Researcher: The binder covers a mostly helical surface of a DinB family protein from a Trueperaceae bacterium, where hydrophobic side chains lie among charged ones.

The target is: MDTLPDGYRYRGARALVILHERHMRHFLRIWHDADAADIALPETPDEDYASRAALLRHVLRAAGRYLVWTSEQLGLPDPAIEEPPEAEAIAEGADAYLEHVLERWRTPLADVPEERFGDRTYPVWGVSSTIEGVLEHAVVHPLRHTFQLEELLADRLT

The starting minibinder, 65 residues long, is: MDEKKEYAASYLKILARYAEQVKDPDERRKFEREVVRLRDSNLSSSGIIKEGKLLLKEILRFFSF

Folding the sequences together gives this model.
Amino acid sequence: MDTLPDGYRYRGARALVILHERHMRHFLRIWHDADAADIALPETPDEDYASRAALLRHVLRAAGRYLVWTSEQLGLPDPAIEEPPEAEAIAEGADAYLEHVLERWRTPLADVPEERFGDRTYPVWGVSSTIEGVLEHAVVHPLRHTFQLEELLADRLT
Amino acid sequence: MDEKKEYAASYLKILARYAEQVKDPDERRKFEREVVRLRDSNLSSSGIIKEGKLLLKEILRFFSF
Repeated sequence: MDTLPDGYRYRGARALVILHERHMRHFLRIWHDADAADIALPETPDEDYASRAALLRHVLRAAGRYLVWTSEQLGLPDPAIEEPPEAEAIAEGADAYLEHVLERWRTPLADVPEERFGDRTYPVWGVSSTIEGVLEHAVVHPLRHTFQLEELLADRLT
Repeated sequence: MDEKKEYAASYLKILARYAEQVKDPDERRKFEREVVRLRDSNLSSSGIIKEGKLLLKEILRFFSF
């Protein structure tokens, strides 16, 4: 599996970082399949669904934002995650950009003690959440979009 | 400790968190029961992860993000 350090103080955080990486890589693979099949996204006013490229950029950018936000709340150094390529270049740049994001995720949380992940709640996305809840959301977010694309691909066959 | 047990435990926590947030009370109770059934099952860690993904897919139909 992934070569994350064994020395995570909170093993739950290590598990979330690994699951996040797995779900992000799965999303990118399914996105490429959907793009190759010329899958149409549902028409909605949500700009994130304006094109497959917009959706890809949304998911990749969000992965960086979760870590930046978490680092700020925990008083950690800025993880220095670059902006993703623009929508016109994202399909060709996505693999390299994902590797950049995942590399930056590997270590910042390793020395954070367990209580920091659950000791406070923060206003985020119109709700209150702990740090662990935000990390769980980071894990779920790419998977939700993977499910959407998989359903569209499967519907093509029926 | 088996790393797959840690991943299965993370999936079960995620399932519980999202199931309890389903707004329709009948669907919420249904999903909460399914999460408990999975947690208490005789499945291996790999089986819990596989079935957990399927259950999470159904739960997430009730979310927009």

Modeller: All the structures and binding effects here come from computation rather than measurement. Each step edits the best binder so far, the parent sequence.

Researcher: In the binder's first helix, Tyr7 lies against target Ala15, Ile18, Leu19 and Arg22, and Ile14 against target Glu136 and Val139. Is Tyr7→Phe/Ile14→Pro an upgrade or a downgrade?

Modeller: A large predicted downgrade, with no reliable placement on the target. Proline probably disrupts the helix, though the two edits aren't separated.

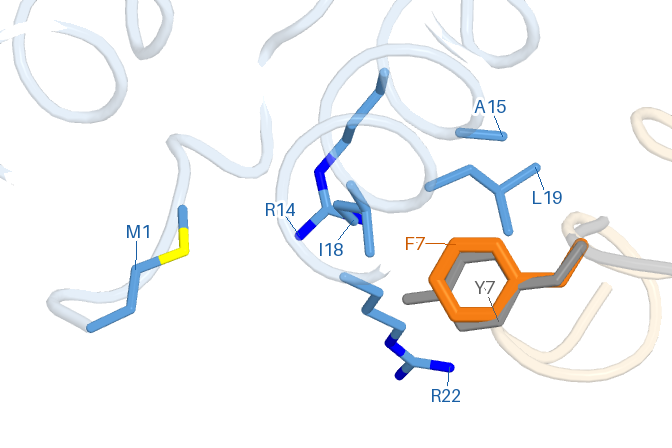
Tyr7→Phe near target Ala15, Ile18, Leu19 and Arg22, with the old side chain gray, the new one orange and target residues blue. Here and below, any dashes link polar atoms that lie close in one sampled model; the text goes by what most predictions agree on, which may be fewer bonds.

Researcher: In the third helix, Leu56 grazes target Val140, Leu143 and Phe147, while Leu60 rests on target Val140, Arg144 and Phe147. Does Leu56→Phe/Leu60→Met compromise binding?

Modeller: Yes, severely, in the prediction. No convincing complex emerges. A bulkier residue beside a more flexible one may spoil the fit to this hydrophobic patch.

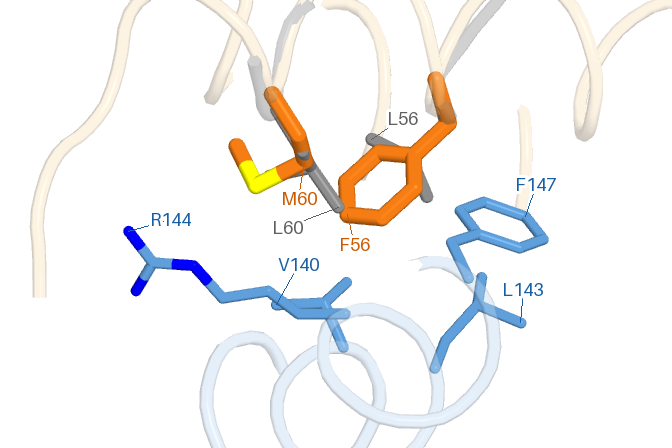
Leu56→Phe/Leu60→Met beside target Val140, Leu143, Arg144 and Phe147.

Researcher: How does Leu56→Phe alone, replacing that grazing leucine, change binding?

Modeller: It erodes predicted binding, though less than the pair did. The ring presses on target Val140, Leu143 and Phe147, while binder Tyr7 loses target Ala15 and gains a hydrogen bond to Arg22. The added bulk may shift the binder, so more contact needn't mean a better fit.

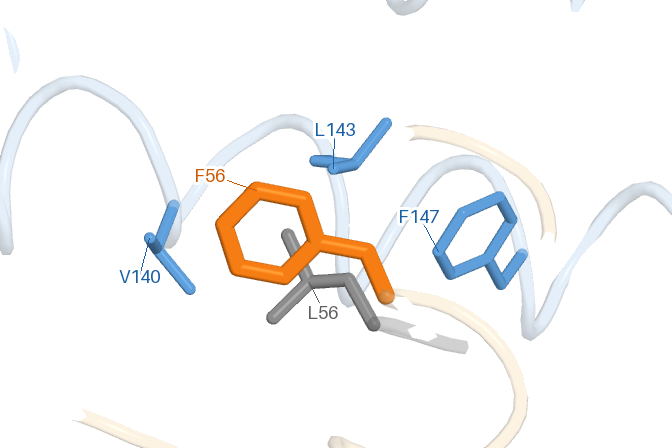
Leu56→Phe with target Val140, Leu143 and Phe147.

Researcher: Lys53, also in the third helix, brushes target His23 and Phe147. Does Lys53→Phe hurt or help?

Modeller: It is predicted to hurt. The ring only skims target Phe147. Binder Leu56 gains packing on target Leu143, but Lys57 loses its packing on target Glu151, and Phe65 its backbone hydrogen bond to target Arg144. Those losses may outweigh the gain.

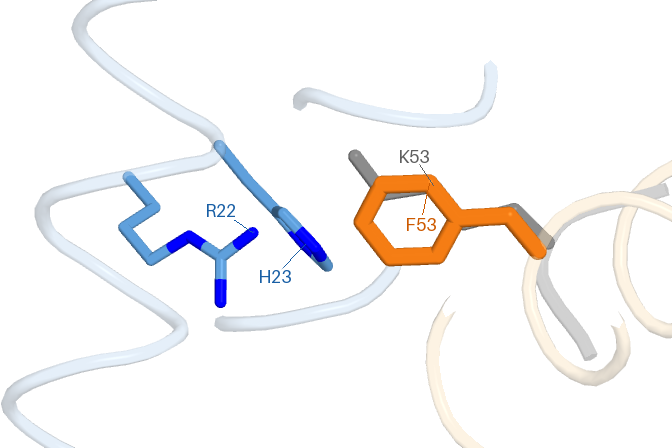
Lys53→Phe near target Arg22 and His23.

Researcher: Consider Glu20→Gly/Leu55→Ile, in the first and third helices, where neither old residue keeps contact with the target. Does it raise, lower or preserve binding?

Modeller: It raises predicted binding, and both edits enter the parent sequence. Neither new residue engages the target, and binder Tyr18 loses its hydrogen bond to target His137, so the contacts don't explain the gain.

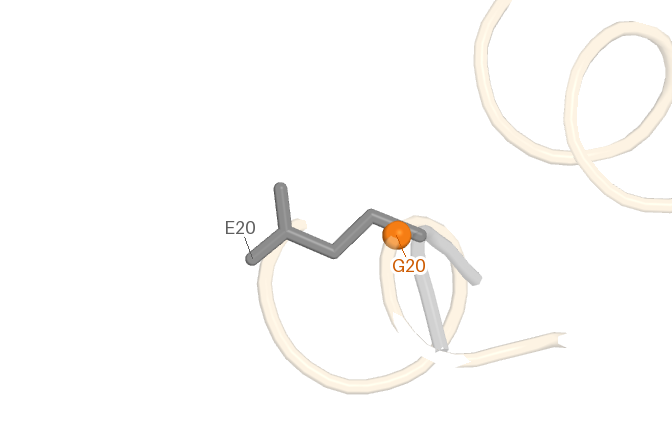
Glu20→Gly, with no target residue near enough to draw.

Researcher: In the first helix, Glu6 forms a salt bridge with target Arg11, and Tyr18 leans on target Val140. Any penalty from Glu6→Lys/Tyr18→Trp?

Modeller: Yes, a computed penalty. Trp18 reaches target His137 as well as Val140, but Lys6 puts a positive charge against target Arg11, and binder Tyr7 loses target Leu19. Repulsion is a plausible cause, though the tryptophan could contribute.

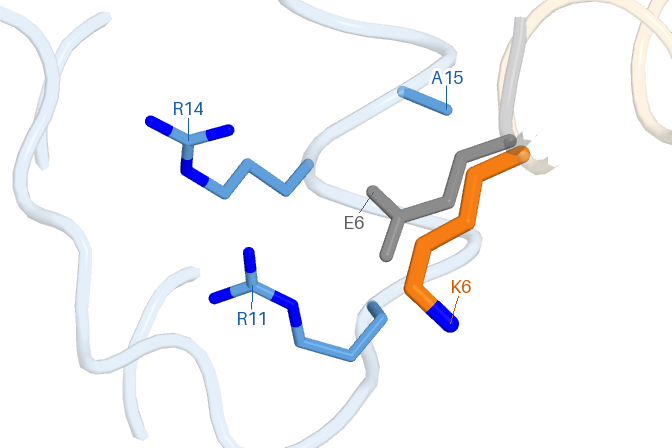
Glu6→Lys beside target Arg11, Arg14 and Ala15.

Researcher: Ile14 sits on target Glu136 and Val139, and Leu60 on target Val140, Arg144 and Phe147. Is Ile14→His/Leu60→Val an upgrade or a downgrade?

Modeller: A steep downgrade as modelled, leaving the binder's position uncertain. A polar ring at one site and a shorter side chain at the other could loosen both helices' packing against the target.

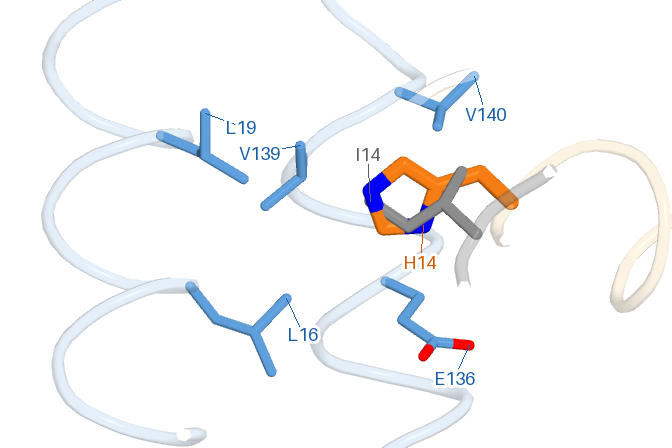
Ile14→His among target Leu16, Leu19, Glu136, Val139 and Val140.

Researcher: Leu56 now lightly touches target Val140 and Leu143. Does Leu56→Ser compromise binding relative to the parent sequence?

Modeller: Yes, predicted binding falls sharply, and no dependable bound arrangement remains. Leucine may support the binder's own core at the interface edge. With phenylalanine also unfavorable, both size and hydrophobicity seem to matter.

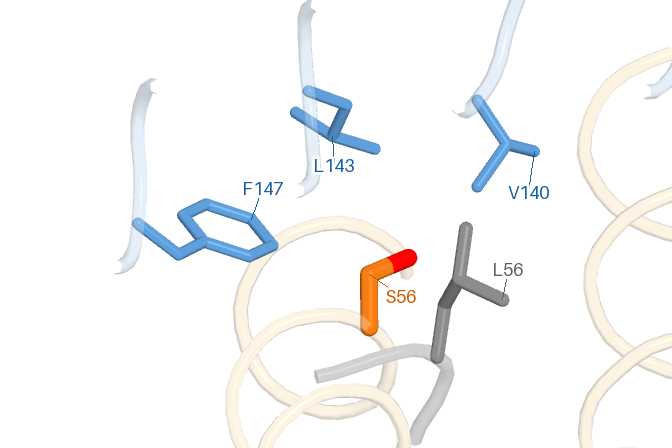
Leu56→Ser near target Val140, Leu143 and Phe147.

Researcher: Glu6 pairs with target Arg11, and Leu60 covers target Val140, Arg144 and Phe147. How does Glu6→Lys/Leu60→Arg change binding?

Modeller: It greatly erodes modelled binding, with no trustworthy complex to inspect. Each new positive charge would face a target arginine, and Arg60 would also bring charge into a hydrophobic contact.

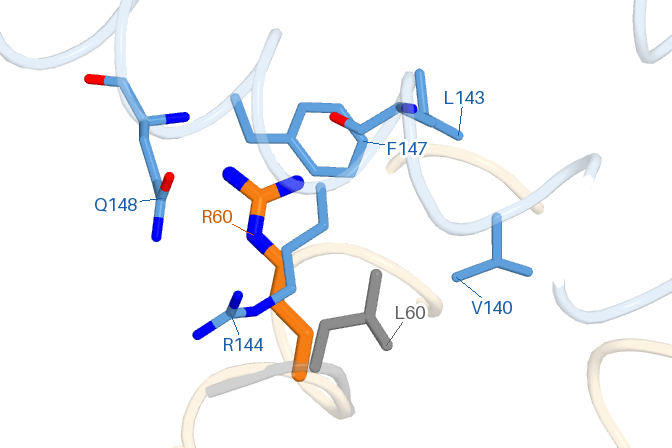
Leu60→Arg, with the variant laid onto the earlier design's pose, near target Val140, Leu143, Arg144 and Phe147.

Researcher: In the first helix, Glu3 makes a salt bridge to target Arg14 but lies near the like-charged Asp6. Binder Lys13 hydrogen-bonds to target Tyr10 and pairs with Glu132. Does Glu3→Thr/Lys13→Glu hurt or help?

Modeller: It hurts badly in the prediction. Thr3 hardly reaches target Arg14, and Glu13 sits near target Glu132 and Glu136. Losing the salt bridges while bringing acids together probably explains it, though neither edit is isolated.

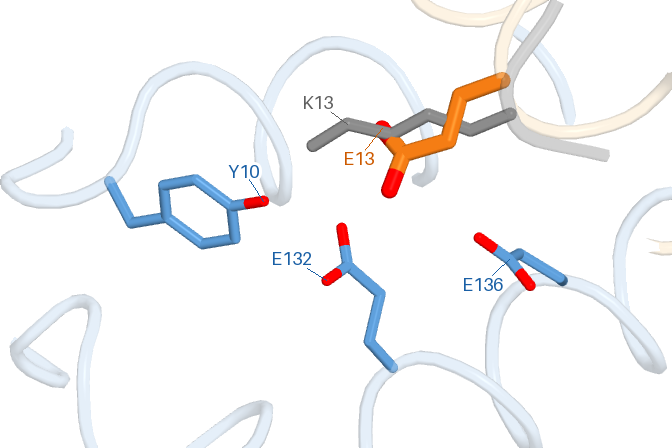
Lys13→Glu with target Tyr10, Glu132 and Glu136.

Researcher: Consider Leu60→Glu alone, at the contact with target Val140, Arg144 and Phe147. Does it raise, lower or preserve binding?

Modeller: It lowers computed binding drastically, and the binder can't be placed with confidence. Glutamate could in principle pair with target Arg144, but this site appears to need leucine's nonpolar packing.

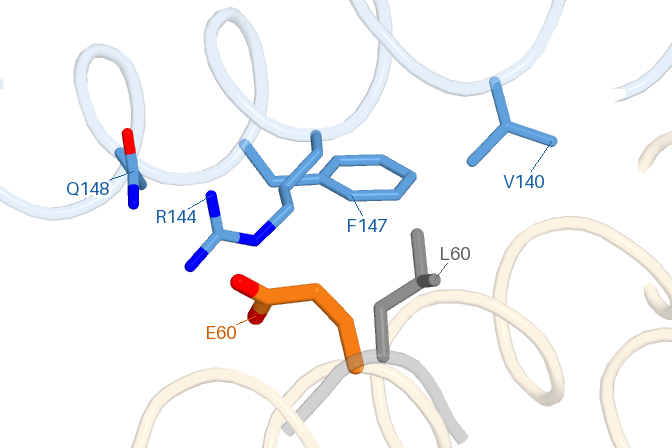
Leu60→Glu, with the variant superposed on the earlier design's pose, near target Val140, Arg144, Phe147 and Gln148.

Researcher: Ile14 meets target Glu136 and Val139, while Ser64, in the binder's tail loop, just brushes target Arg144. Any penalty from Ile14→Val/Ser64→Tyr?

Modeller: Yes, a heavy predicted penalty, with no well-defined complex. Valine may underfill its site, or tyrosine may crowd the tail; the pair leaves that open.

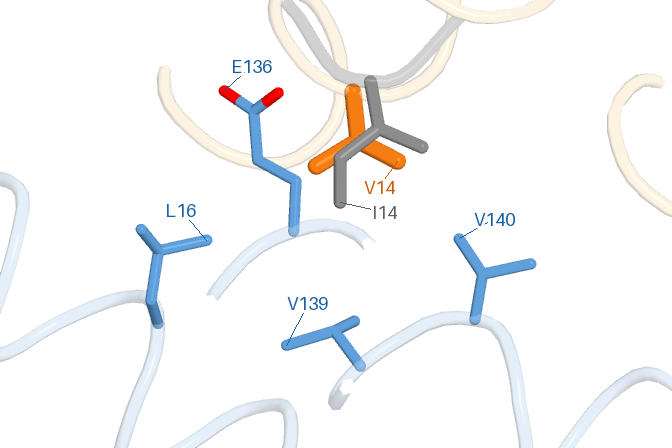
Ile14→Val beside target Leu16, Glu136, Val139 and Val140.

Researcher: Is Ile14→Met alone, at that same contact with target Glu136 and Val139, an upgrade or a downgrade?

Modeller: A large computed downgrade. Methionine keeps target Val139 but trades Glu136 for Val140. Binder Leu56 settles against target Leu143, while Tyr11 loses its hydrogen bond to target His23. Hydrophobicity alone seems insufficient, and isoleucine's particular shape probably matters.

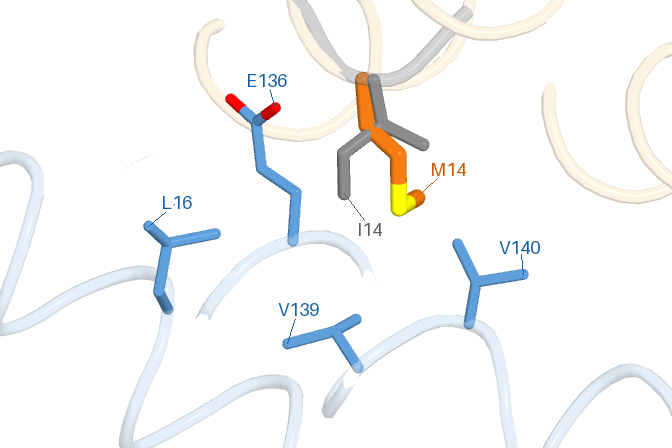
Ile14→Met beside target Leu16, Glu136, Val139 and Val140.

Researcher: Pro25, in the binder's second helix, has no lasting target contact. Does Pro25→Glu compromise binding?

Modeller: No, it's a large predicted improvement, and it joins the parent sequence. Glu25 makes no lasting contact either, so the interface offers no explanation. Glutamate may suit that helix better, helping the binder hold its shape.

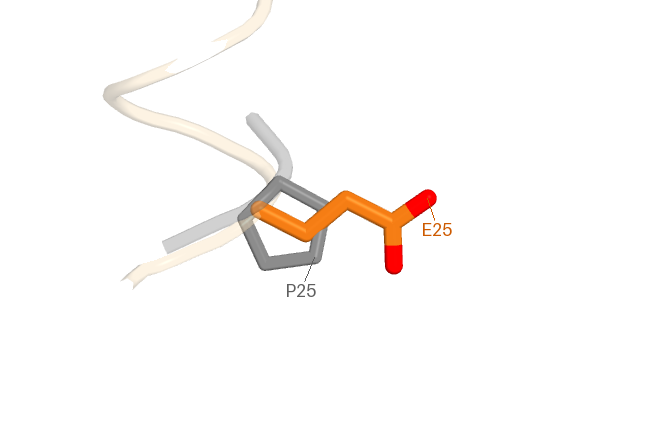
Pro25→Glu, with no target residue close enough to show.

Researcher: The binder's terminal Phe65 nestles against target His137, Val140, His141 and Arg144, with a backbone hydrogen bond to that arginine. How does Phe65→Tyr change binding?

Modeller: It strongly erodes predicted binding. Tyrosine retains only packing against target Arg144. Its extra hydroxyl may not be accommodated where the phenyl ring sat.

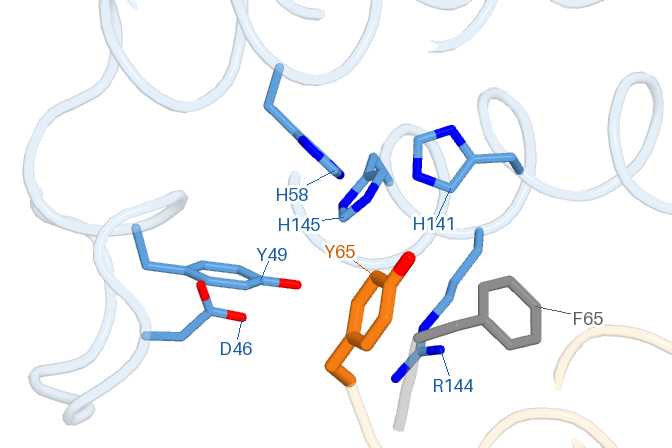
Phe65→Tyr, with the old binder laid onto the new pose, near target Asp46, Tyr49, His58, His141, Arg144 and His145.

Researcher: Does Phe65→Leu, replacing the same ring against target His137, Val140, His141 and Arg144, hurt or help?

Modeller: It is expected to hurt greatly. Leucine holds no steady contact, and binder Phe63 also loses its backbone hydrogen bond to target Arg144. Together with tyrosine, this suggests that a plain aromatic ring anchors the tail.

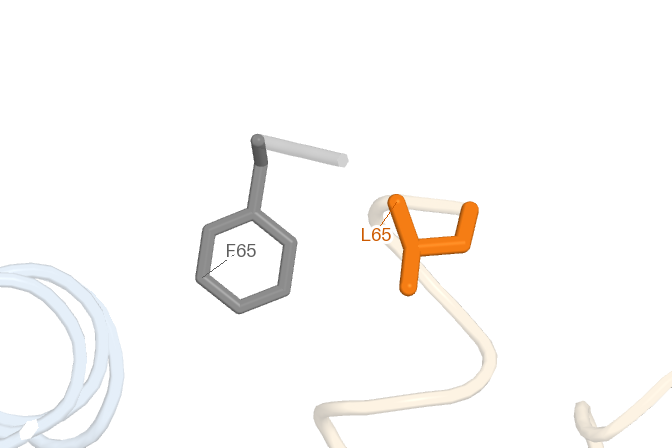
Phe65→Leu, with the old binder laid onto the new pose and no target residue near enough to draw.

Researcher: Consider Tyr7→Asn, where the tyrosine spans target Ala15, Ile18, Leu19 and Arg22. Does it raise, lower or preserve binding?

Modeller: It raises modelled binding and is kept. Asn7 contacts only target Ile18, but binder Glu3 now also lies against Ile18, and binder Lys53 against target Leu143 and Phe147. The smaller residue may let the binder seat better elsewhere.

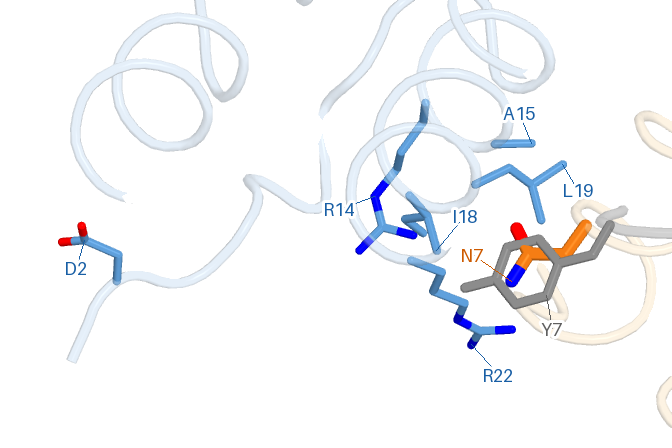
Tyr7→Asn near target Arg14, Ala15, Ile18, Leu19 and Arg22.

Researcher: Which design is best overall?

Modeller: The one carrying Tyr7→Asn/Glu20→Gly/Pro25→Glu/Leu55→Ile. It is predicted to bind far better than the start, with a confidently modelled interface.

Its sequence is: MDEKKENAASYLKILARYAGQVKDEDERRKFEREVVRLRDSNLSSSGIIKEGKLILKEILRFFSF

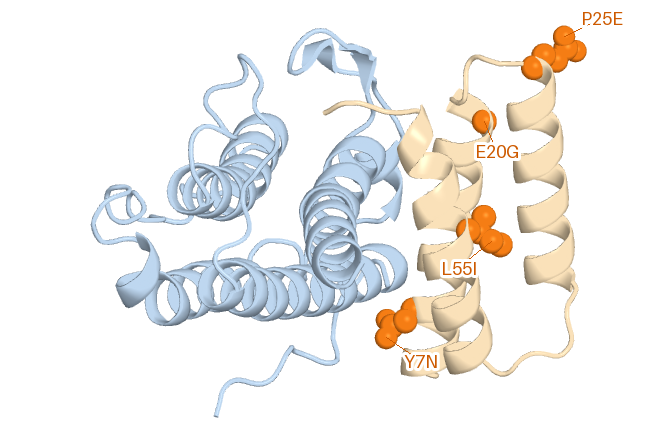
The whole final complex, with the target pale blue, the binder pale orange and side chains that differ from the start as orange spheres.

Researcher: What does this target want from a binder?

Modeller: The predictions favor closely fitted hydrophobic side chains along the target helix running through Val139, Val140 and Phe147. On the binder, that means isoleucine at 14, leucine at 60 and phenylalanine at 65, supported by leucine at 56. Binder Tyr11 adds packing on target Leu19 and His23, Tyr18 on target Val140, and Lys53 and Lys57 on target Phe147.

Around these, the favored design matches charges. Binder Glu3 and Glu6 pair with target Arg14 and Arg11, while binder Lys13, Arg17 and Arg61 pair with target Glu132, Glu136 and Glu151, though no step isolates any one bridge. The predictions also prefer asparagine to tyrosine at 7 and, away from the interface, glutamate at 25 and Gly20 together with Ile55.

They argue against charge at binder position 60, like charges facing the target, aromatic bulk at 53 or 56, and serine at 56. At 14 and 65, even conservative replacements carry a large predicted cost.